Scientist: The target is a DUF4398 domain-containing protein from a Desulfobacteraceae bacterium: MLKEKTIRKFIGISVLTLSLLSGACASGTPPVAKISDVENAIVRARESTAMTYAPLDLKFAEEKLKEAKSLVAQKDYLSASQLLDEALIDAKLAEAKSRSEREKMQTAEMRESIDQMRKEIERKSQGQ

The starting antibody Fv is: VH: QVQLQESGPGLVKPSETLSLTCTVSGYSITSGYAWNWIRQPFGKGLEWMGYIRYNGIIIFNPSLKNRVTISRDTSKNQFSLKLSSVTAADTAVYYCARSEYFYQLAYWGQGTTVTVSS VL: DIQMTQSPSSLSASVGDRVTITCRASQDIDNYLNWYQQKPGKAPKLLIYYASDLQSGVPSRFSGSGSGTDYTFTISSLQPEDIATYFCQQTDDFPWTFGGGTKLEIK

Predicted complex (target, then binder):
């Protein structure tokens, strides 16, 4: 307990004095929550069949996630966080495009079914 | 037409720092893509060293640990490699290259030979 | 690191022959596999990317196929100007790694 408080005070003081003697330090913590958010968004995009309807956006999201994981290994958490923000946008775009295309296909199928029913009703009334 | 050209000293002494620059024409290095360094020891395979993205994000090959520094001078449309504490094992032809959106290396410089010798 | 095992290391063939070169990755690389041609004293030239996509300006006698861990590069009818060393490269995970190369000579 006391050692932790003492260490933090010394680290704070050392960072101030060492900032006159040394360059920039790695900052922040690993963006673990953002990694999870991107992974989940990619899963949602795949469940929306983005491999078919938005393959490019899905691949961009997956590539940026891999780059971000490499940046975490380099302890460049700021750059990792920036790429994860971009990857999340790409994954959400992939999902949105895929949902739109699926809705278009479902609407077209329903219209075709209705048109076939109308033709069958018309055929029956003409046969009578 | 995108062109890349490596430049720097051809001879570097052991334990010193190898420093190379890639000059890019026909495309701004801040507009897109990633800008790579690759090396090839004579008669041997290729080794990817790292890249700098158009937005300044840098990824290194971890086998080179902290010996590699990649940087850029956007006003000159140049990106650079520094490799510290060189040994004879670092003797190679060094290439700069642009990687495209699927990570393929579509444009290469001509290469520059660096020899590490006393 | 993903290991790329390229075979054969050297190959001699006649003009007109079908030439096949293989690369095996130590894990599934999801078609993130490129093929390069390198002539003596020159930089590598991209021929094929994403396992099977032909780079613009590359002759159609060059092709790539495969999936998972096993990939194949084919020259359907060997030409004299195809004398070169050929390399595969995976870009599925960092660090990107290359095969050891296949030196192709004409009989």
């Amino acid at each position: 307990m006391l050692k932790e408080k003492t260490i933090r005070k010394f680290i704070g003081i050392s960072v101030l004095t060492l900032s006159l003697l040394s360059g920039a330090c790695a900052s922040g913590t690993p963006p673990v929550a953002k990694i999870s958010d991107v992974e989940n968004a990619i899963v949602r995009a795949r469940e929306s069949t983005a491999m078919t309807y938005a393959p490019l956006d899905l691949k961009f999201a997956e590539e940026k996630l891999k780059e971000a994981k490499s940046l975490v290994a380099q302890k460049d958490y700021l750059s990792a966080s920036q790429l994860l923000d971009e990857a999340l946008i790409d994954a959400k775009l992939a999902e949105a495009k895929s949902r739109s295309e699926r809705e278009k296909m479902q609407t077209a199928e329903m219209r075709e079914s209705i048109d076939q029913m109308r033709k069958e009703i018309e055929r029956k009334s003409q046969g009578q | 037409q995108v062109q890349l050209q490596e430049s720097g000293p051809g001879l570097v002494k052991p334990s010193e720092t190898l420093s190379l620059t890639c000059t890019v024409s026909g495309y701004s290095i801040t507009s897109g893509y990633a800008w790579n360094w690759i090396r090839q020891p004579f008669g041997k395979g290729l080794e990817w060293m790292g890249y700098i993205r158009y937005n300044g994000i840098i990824i290194f090959n971890p086998s080179l640990k902290n010996r590699v520094t990649i940087s850029r001078d956007t006003s000159k449309n140049q990106f650079s490699l520094k490799l510290s504490s060189v040994t004879a094992a670092d003797t190679a032809v060094y290439y700069c290259a642009r990687s495209e959106y699927f990570y393929q290396l579509a444009y290469w410089g001509q290469g520059t030979t660096v020899t590490v010798s006393s | 690191d993903i290991q790329m095992t390229q075979s054969p290391s050297s190959l001699s063939a006649s003009v007109g022959d079908r030439v096949t070169i293989t690369c095996r990755a130590s894990q599934d690389i999801d078609n993130y596999l490129n093929w390069y041609q390198q002539k003596p004293g020159k930089a590598p030239k991209l021929l094929i990317y994403y396992a099977s996509d032909l780079q613009s300006g590359v002759p159609s006698r060059f092709s790539g196929s495969g999936s998972g861990t096993d990939y194949t590069f084919t020259i359907s009818s060997l030409q004299p100007e195809d004398i070169a060393t050929y390399f595969c490269q995976q870009t599925d995970d960092f660090p990107w790694t290359f095969g050891g190369g296949t030196k192709l000579e004409i009989k």

Colleague: Every structure and outcome here is predicted, and none rests on measurement.

Scientist: Numbering each chain sequentially, what about heavy Tyr54 to Lys, light Tyr32 to Ala and light Asp92 to Arg? Tyr54 has no steady contact, Tyr32 hydrogen-bonds to target Glu63, and Asp92 forms a salt bridge with target Lys66.

Colleague: That is a large predicted loss, with no reliable pose. Arginine may repel Lys66, though the mutations cannot be judged separately.

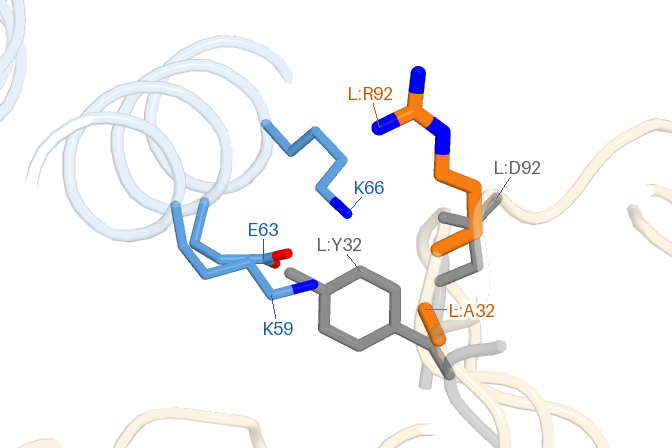
Light Asp92 to Arg and Tyr32 to Ala near target Lys59, Glu63 and Lys66, with old side chains gray, new ones orange and target residues blue. Each close-up shows one of several predicted models, with close polar atoms joined by dashes; some don't hold up in repeat predictions, and the text doesn't count them.

Scientist: And heavy Ile58 to Ser alone? Its backbone hydrogen-bonds to target Gln74.

Colleague: It is predicted to impair binding severely, leaving the pose uncertain. Serine has the same backbone, so that contact doesn't explain it. Isoleucine may support the loop's shape.

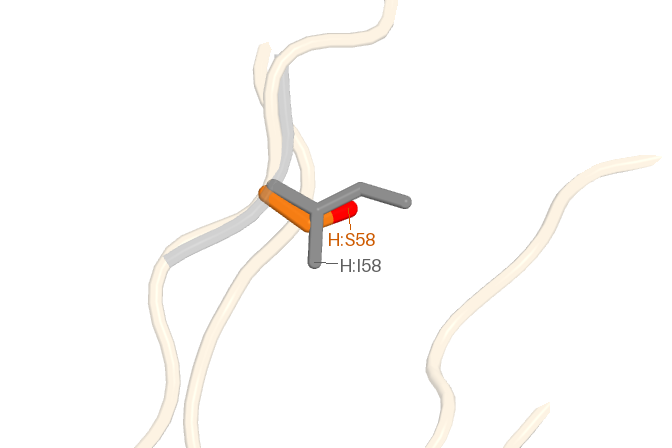
Heavy Ile58 to Ser, overlaid on the parent's pose.

Scientist: What about light Tyr32 to Pro and light Tyr50 to Phe? These tyrosines hydrogen-bond to target Glu63 and Lys59, respectively.

Colleague: The design comes out far behind in the prediction, without a dependable pose. Neither replacement offers a hydroxyl, and proline could distort its loop.

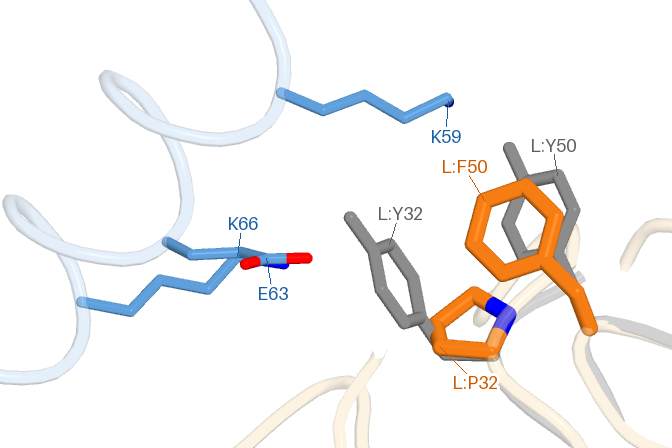
Light Tyr32 to Pro and Tyr50 to Phe, overlaid near target Lys59 and Glu63.

Scientist: Take heavy Tyr51 to Trp and light Tyr32 to Thr. Tyr51 hydrogen-bonds to target Glu67, while Tyr32 also rests against target Glu63.

Colleague: Predicted affinity is lower. Trp51 lies against Glu67 without the hydrogen bond, and Thr32 only grazes target Lys59. Weaker contact with either glutamate could be responsible.

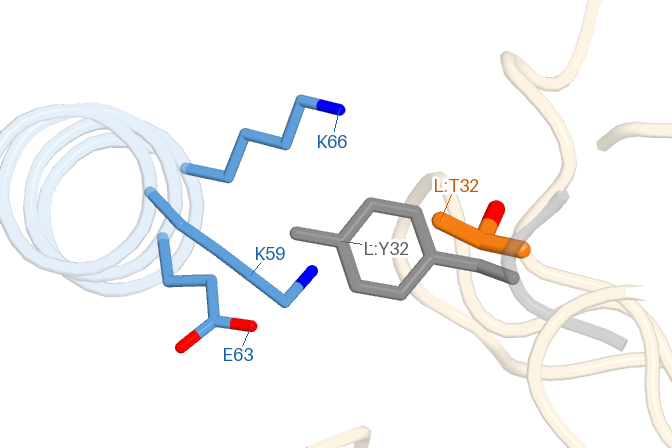
Light Tyr32 to Thr near target Lys59 and Glu63.

Scientist: How about heavy Ile57 to Leu, heavy Phe102 to Met and light Asp92 to Thr? On the target, Ile57 meets Leu71, Ser79 and Leu83, Phe102 covers Leu56 and Lys59, and Asp92 pairs with Lys66.

Colleague: They are predicted to be very damaging, and no clear pose emerges. Threonine cannot keep the salt bridge, and the altered hydrophobic shapes may fit poorly.

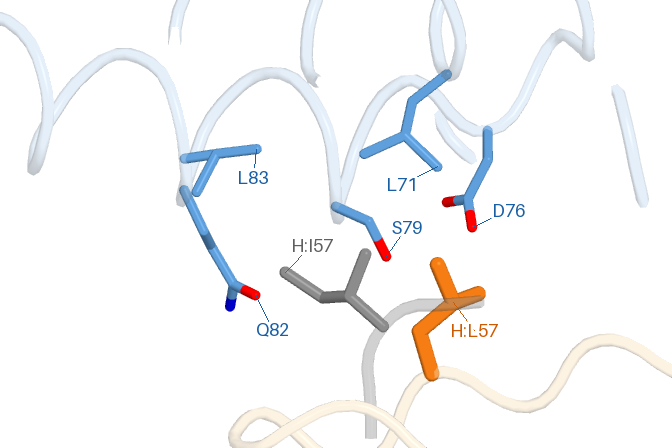
Heavy Ile57 to Leu near target Leu71, Ser79 and Leu83.

Scientist: Suppose heavy Phe102 to Ile joins light Tyr32 to Met, replacing the rings against target Leu56, Lys59 and Glu63?

Colleague: The pair is predicted to be tolerated, with little change, and the parent stays. The pose shifts: Ile102 brushes target Leu56 and Phe60, Met32 lies along Lys59 and Glu63, and light Asp92 nears the like-charged Glu63. Apparently neither ring is indispensable.

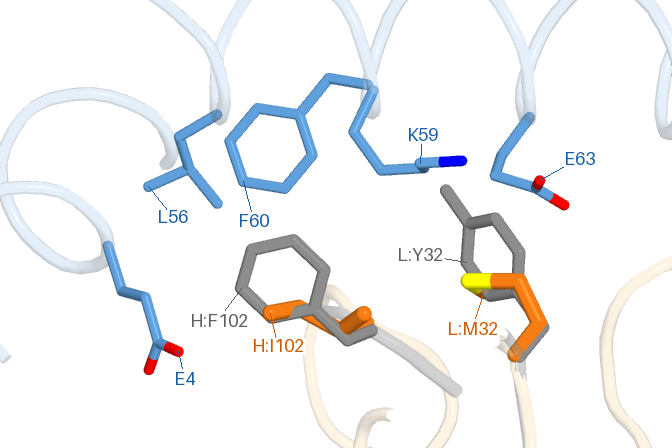
Light Tyr32 to Met and heavy Phe102 to Ile near target Leu56, Lys59, Phe60 and Glu63, with the parent overlaid on the new pose.

Scientist: What of heavy Asn55 to Phe, heavy Phe60 to Gly and light Phe94 to Trp? On the target, Asn55 skims Gln82 and Glu86, the binder's Phe60 backbone bonds to Gln74, and Phe94 contacts Glu67 and Ser70.

Colleague: A large predicted loss follows, with the pose unresolved. Glycine might loosen the backbone, or the bulkier rings might crowd the interface.

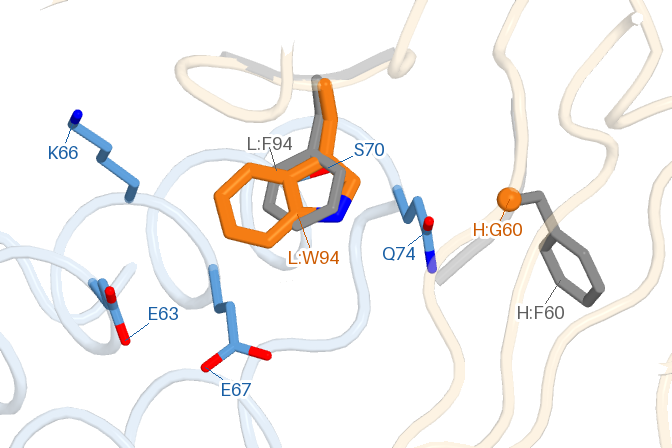
Light Phe94 to Trp and heavy Phe60 to Gly, overlaid near target Glu67, Ser70 and Gln74.

Scientist: And heavy Tyr51 to His with heavy Tyr54 to Thr? Only Tyr51 has a steady partner, target Glu67.

Colleague: Predicted affinity is much lower, and the placement is unreliable. Histidine may be too short to reach Glu67, although an indirect effect of Thr54 is possible.

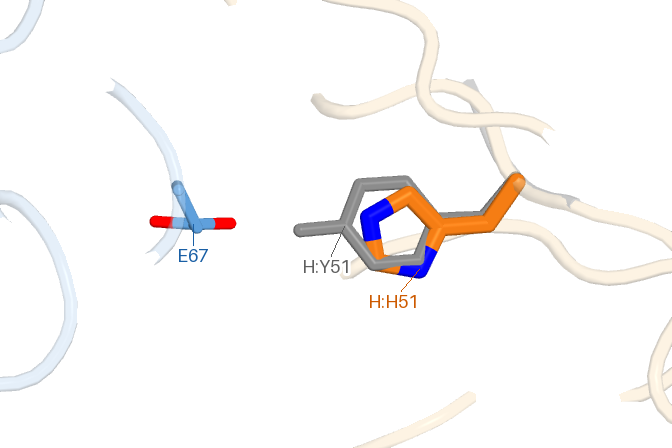
Heavy Tyr51 to His, overlaid near target Glu67.

Scientist: Consider heavy Phe102 to Leu and light Tyr32 to Asp. Phe102 sits against target Leu56 and Lys59, and Tyr32 bonds to target Glu63.

Colleague: This is a predicted gain and becomes the parent. In a shifted pose, Leu102 lightly touches Lys59 and Glu63, while Asp32 forms a salt bridge with Lys59. That pairing may outweigh having Asp32 near the negative Glu63, but neither mutation is isolated.

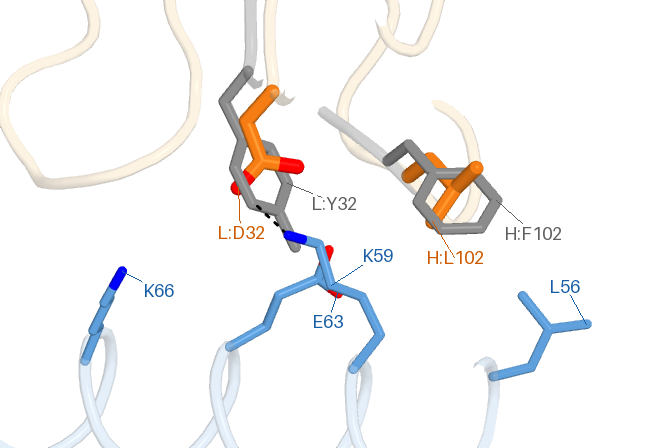
Heavy Phe102 to Leu and light Tyr32 to Asp near target Leu56, Lys59 and Glu63.

Scientist: From that parent, what does heavy Tyr101 to His do? The tyrosine now just brushes target Phe60 and Glu63.

Colleague: It is predicted to improve binding and is carried forward. His101 settles against Phe60, suggesting that the smaller ring fits this aromatic neighbor better.

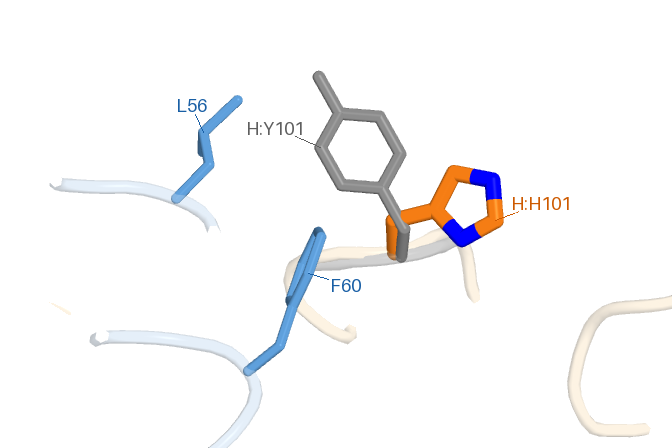
Heavy Tyr101 to His near target Leu56 and Phe60.

Scientist: What about heavy Arg53 to Phe, heavy Ile58 to Thr and light Asp30 to Arg? On the target, Arg53 forms a salt bridge with Glu67, Ile58 bonds to Gln74, and Asp30 sits near the like-charged Glu62.

Colleague: The prediction puts it far behind, with no trustworthy pose. Losing the salt bridge or changing Ile58 could override any relief of repulsion at Glu62.

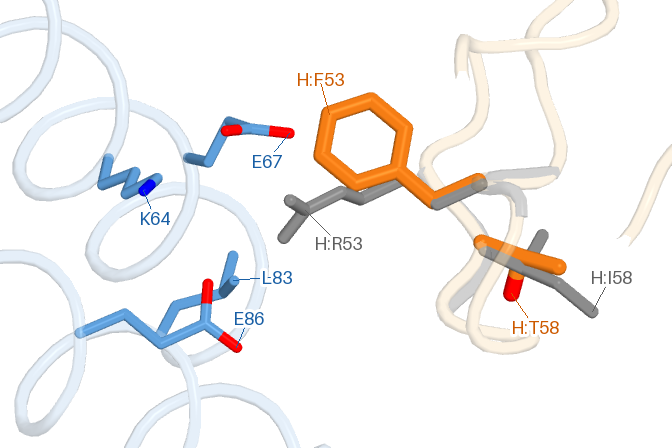
Heavy Arg53 to Phe and Ile58 to Thr, overlaid with target Glu67, Leu83 and Glu86 shown.

Scientist: And heavy Ile58 to Arg, heavy Phe60 to Tyr and light Asp92 to Leu? Both heavy residues bond through their backbones to target Gln74, and Asp92 holds target Lys66.

Colleague: They are predicted to impair binding greatly. The Gln74 bonds survive and light Asp30 no longer sits near target Glu62, but Leu92 loses both the salt bridge and a backbone hydrogen bond to Lys66. That may be the cost, along with replacing Ile58.

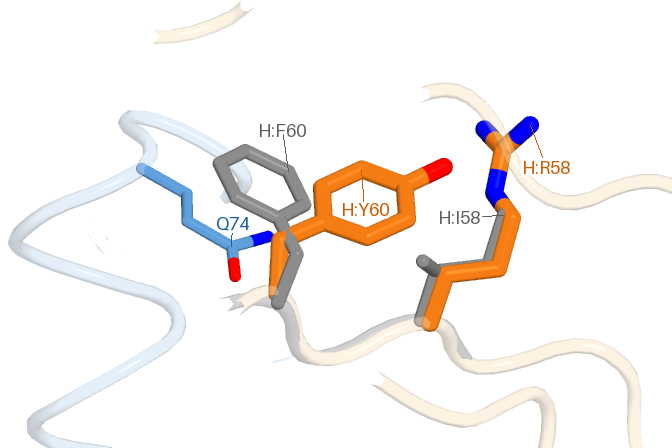
Heavy Ile58 to Arg and Phe60 to Tyr near target Gln74, with the parent overlaid on the new pose.

Scientist: Take heavy Ile57 to Val, heavy Tyr103 to Leu and light Asp93 to Asn. On the target, Ile57 meets Leu71, Ser79 and Leu83, Tyr103 lies against Glu63 and Glu67 and hydrogen-bonds to the latter, and Asp93 grazes Lys66.

Colleague: The predicted loss is large, and the pose is in doubt. Smaller side chains at 57 and 103 may leave gaps, while asparagine removes a charge near Lys66.

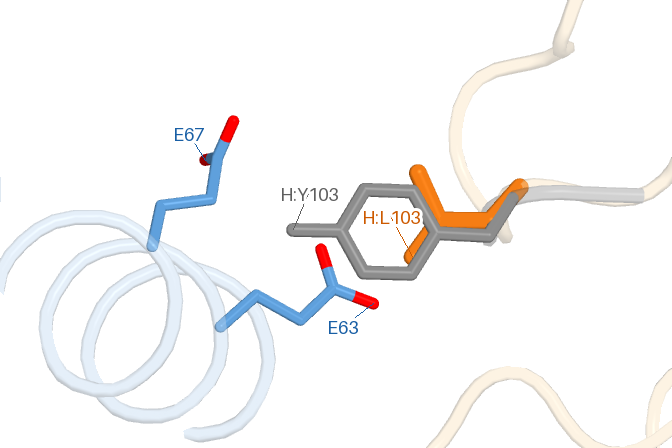
Heavy Tyr103 to Leu, overlaid near target Glu63 and Glu67.

Scientist: How does light Tyr50 to Trp fare alone? The tyrosine now has only glancing contact with target Lys59.

Colleague: Predicted affinity is about unchanged, so the parent stays. Trp50 rests on target Leu56 and Lys59, but the added contact brings no evident benefit.

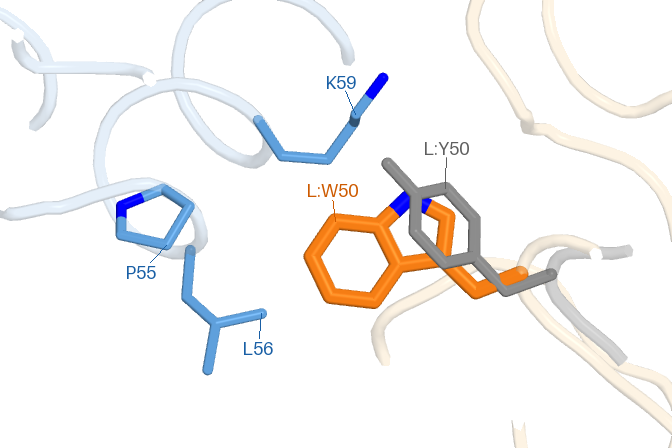
Light Tyr50 to Trp near target Pro55, Leu56 and Lys59.

Scientist: What if light Tyr50 to Trp accompanies heavy Tyr54 to His and heavy Tyr103 to Phe? On the target, Tyr50 grazes Lys59, Tyr54 has no steady partner, and Tyr103 contacts Glu63 and bonds to Glu67.

Colleague: The combination is predicted to be advantageous and is kept. Phe103 stays against both glutamates without the hydrogen bond, His54 has no steady contact, and Trp50 covers target Pro55, Leu56 and Lys59. Heavy Leu102 now meets Leu56, while light Asp30 and Asp32 gain contacts with Lys59. Since Trp50 alone changed little, the gain probably needs one or both heavy mutations.

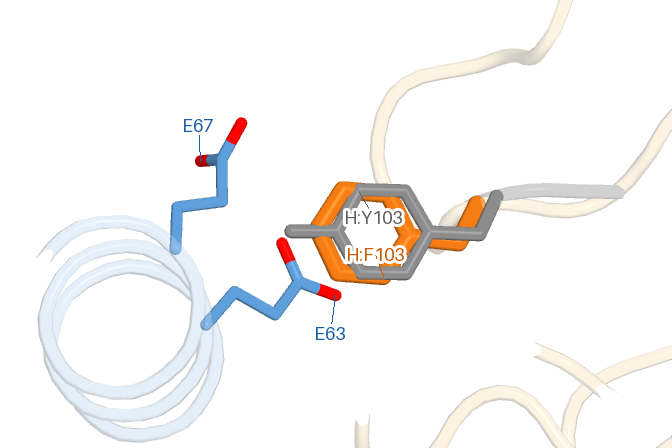
Heavy Tyr103 to Phe near target Glu63 and Glu67.

Scientist: Which design is best overall?

Colleague: That one, far ahead of the start in the prediction and with a confidently modelled interface. It carries heavy His54, His101, Leu102 and Phe103, plus light Asp32 and Trp50: VH: QVQLQESGPGLVKPSETLSLTCTVSGYSITSGYAWNWIRQPFGKGLEWMGYIRHNGIIIFNPSLKNRVTISRDTSKNQFSLKLSSVTAADTAVYYCARSEHLFQLAYWGQGTTVTVSS VL: DIQMTQSPSSLSASVGDRVTITCRASQDIDNDLNWYQQKPGKAPKLLIYWASDLQSGVPSRFSGSGSGTDYTFTISSLQPEDIATYFCQQTDDFPWTFGGGTKLEIK

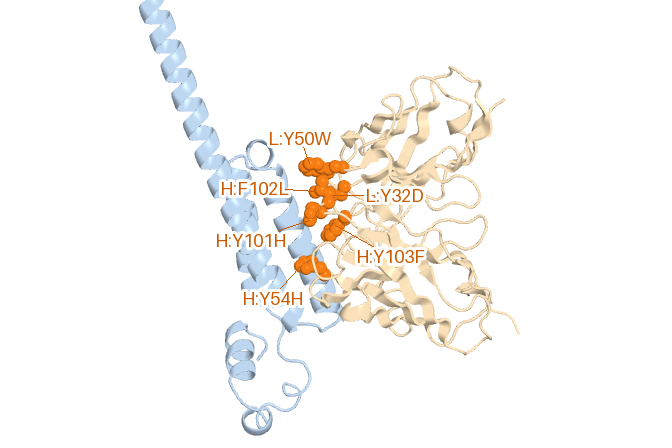
The final complex, with the target pale blue, the binder pale orange and mutated side chains as orange spheres.

Scientist: So what does this target want from a binder?

Colleague: The predictions favor complementary charges along its helical surface. Light Asp30 and Asp32 pair with target Lys59, Asp30 also with Arg46, and light Asp92 with Lys66. Heavy Arg53 and Tyr51 give target Glu67 a salt bridge and a hydrogen bond.

They also favor well-fitted rings and hydrophobic side chains: heavy His101 against target Phe60, heavy Leu102 and light Trp50 at Leu56 and Lys59, heavy Phe103 and light Phe94 along Glu67, and heavy Ile57 and Ile59 around Leu71. The backbones of heavy Ile58 and Phe60 hold target Gln74.

They argue against replacing heavy Ile58, whose change to serine is a large predicted loss by itself. Designs altering heavy Tyr51, Arg53, Ile57 or Phe60, or light Asp92 or Phe94, also come out behind, though always alongside other mutations, so those warnings are less certain.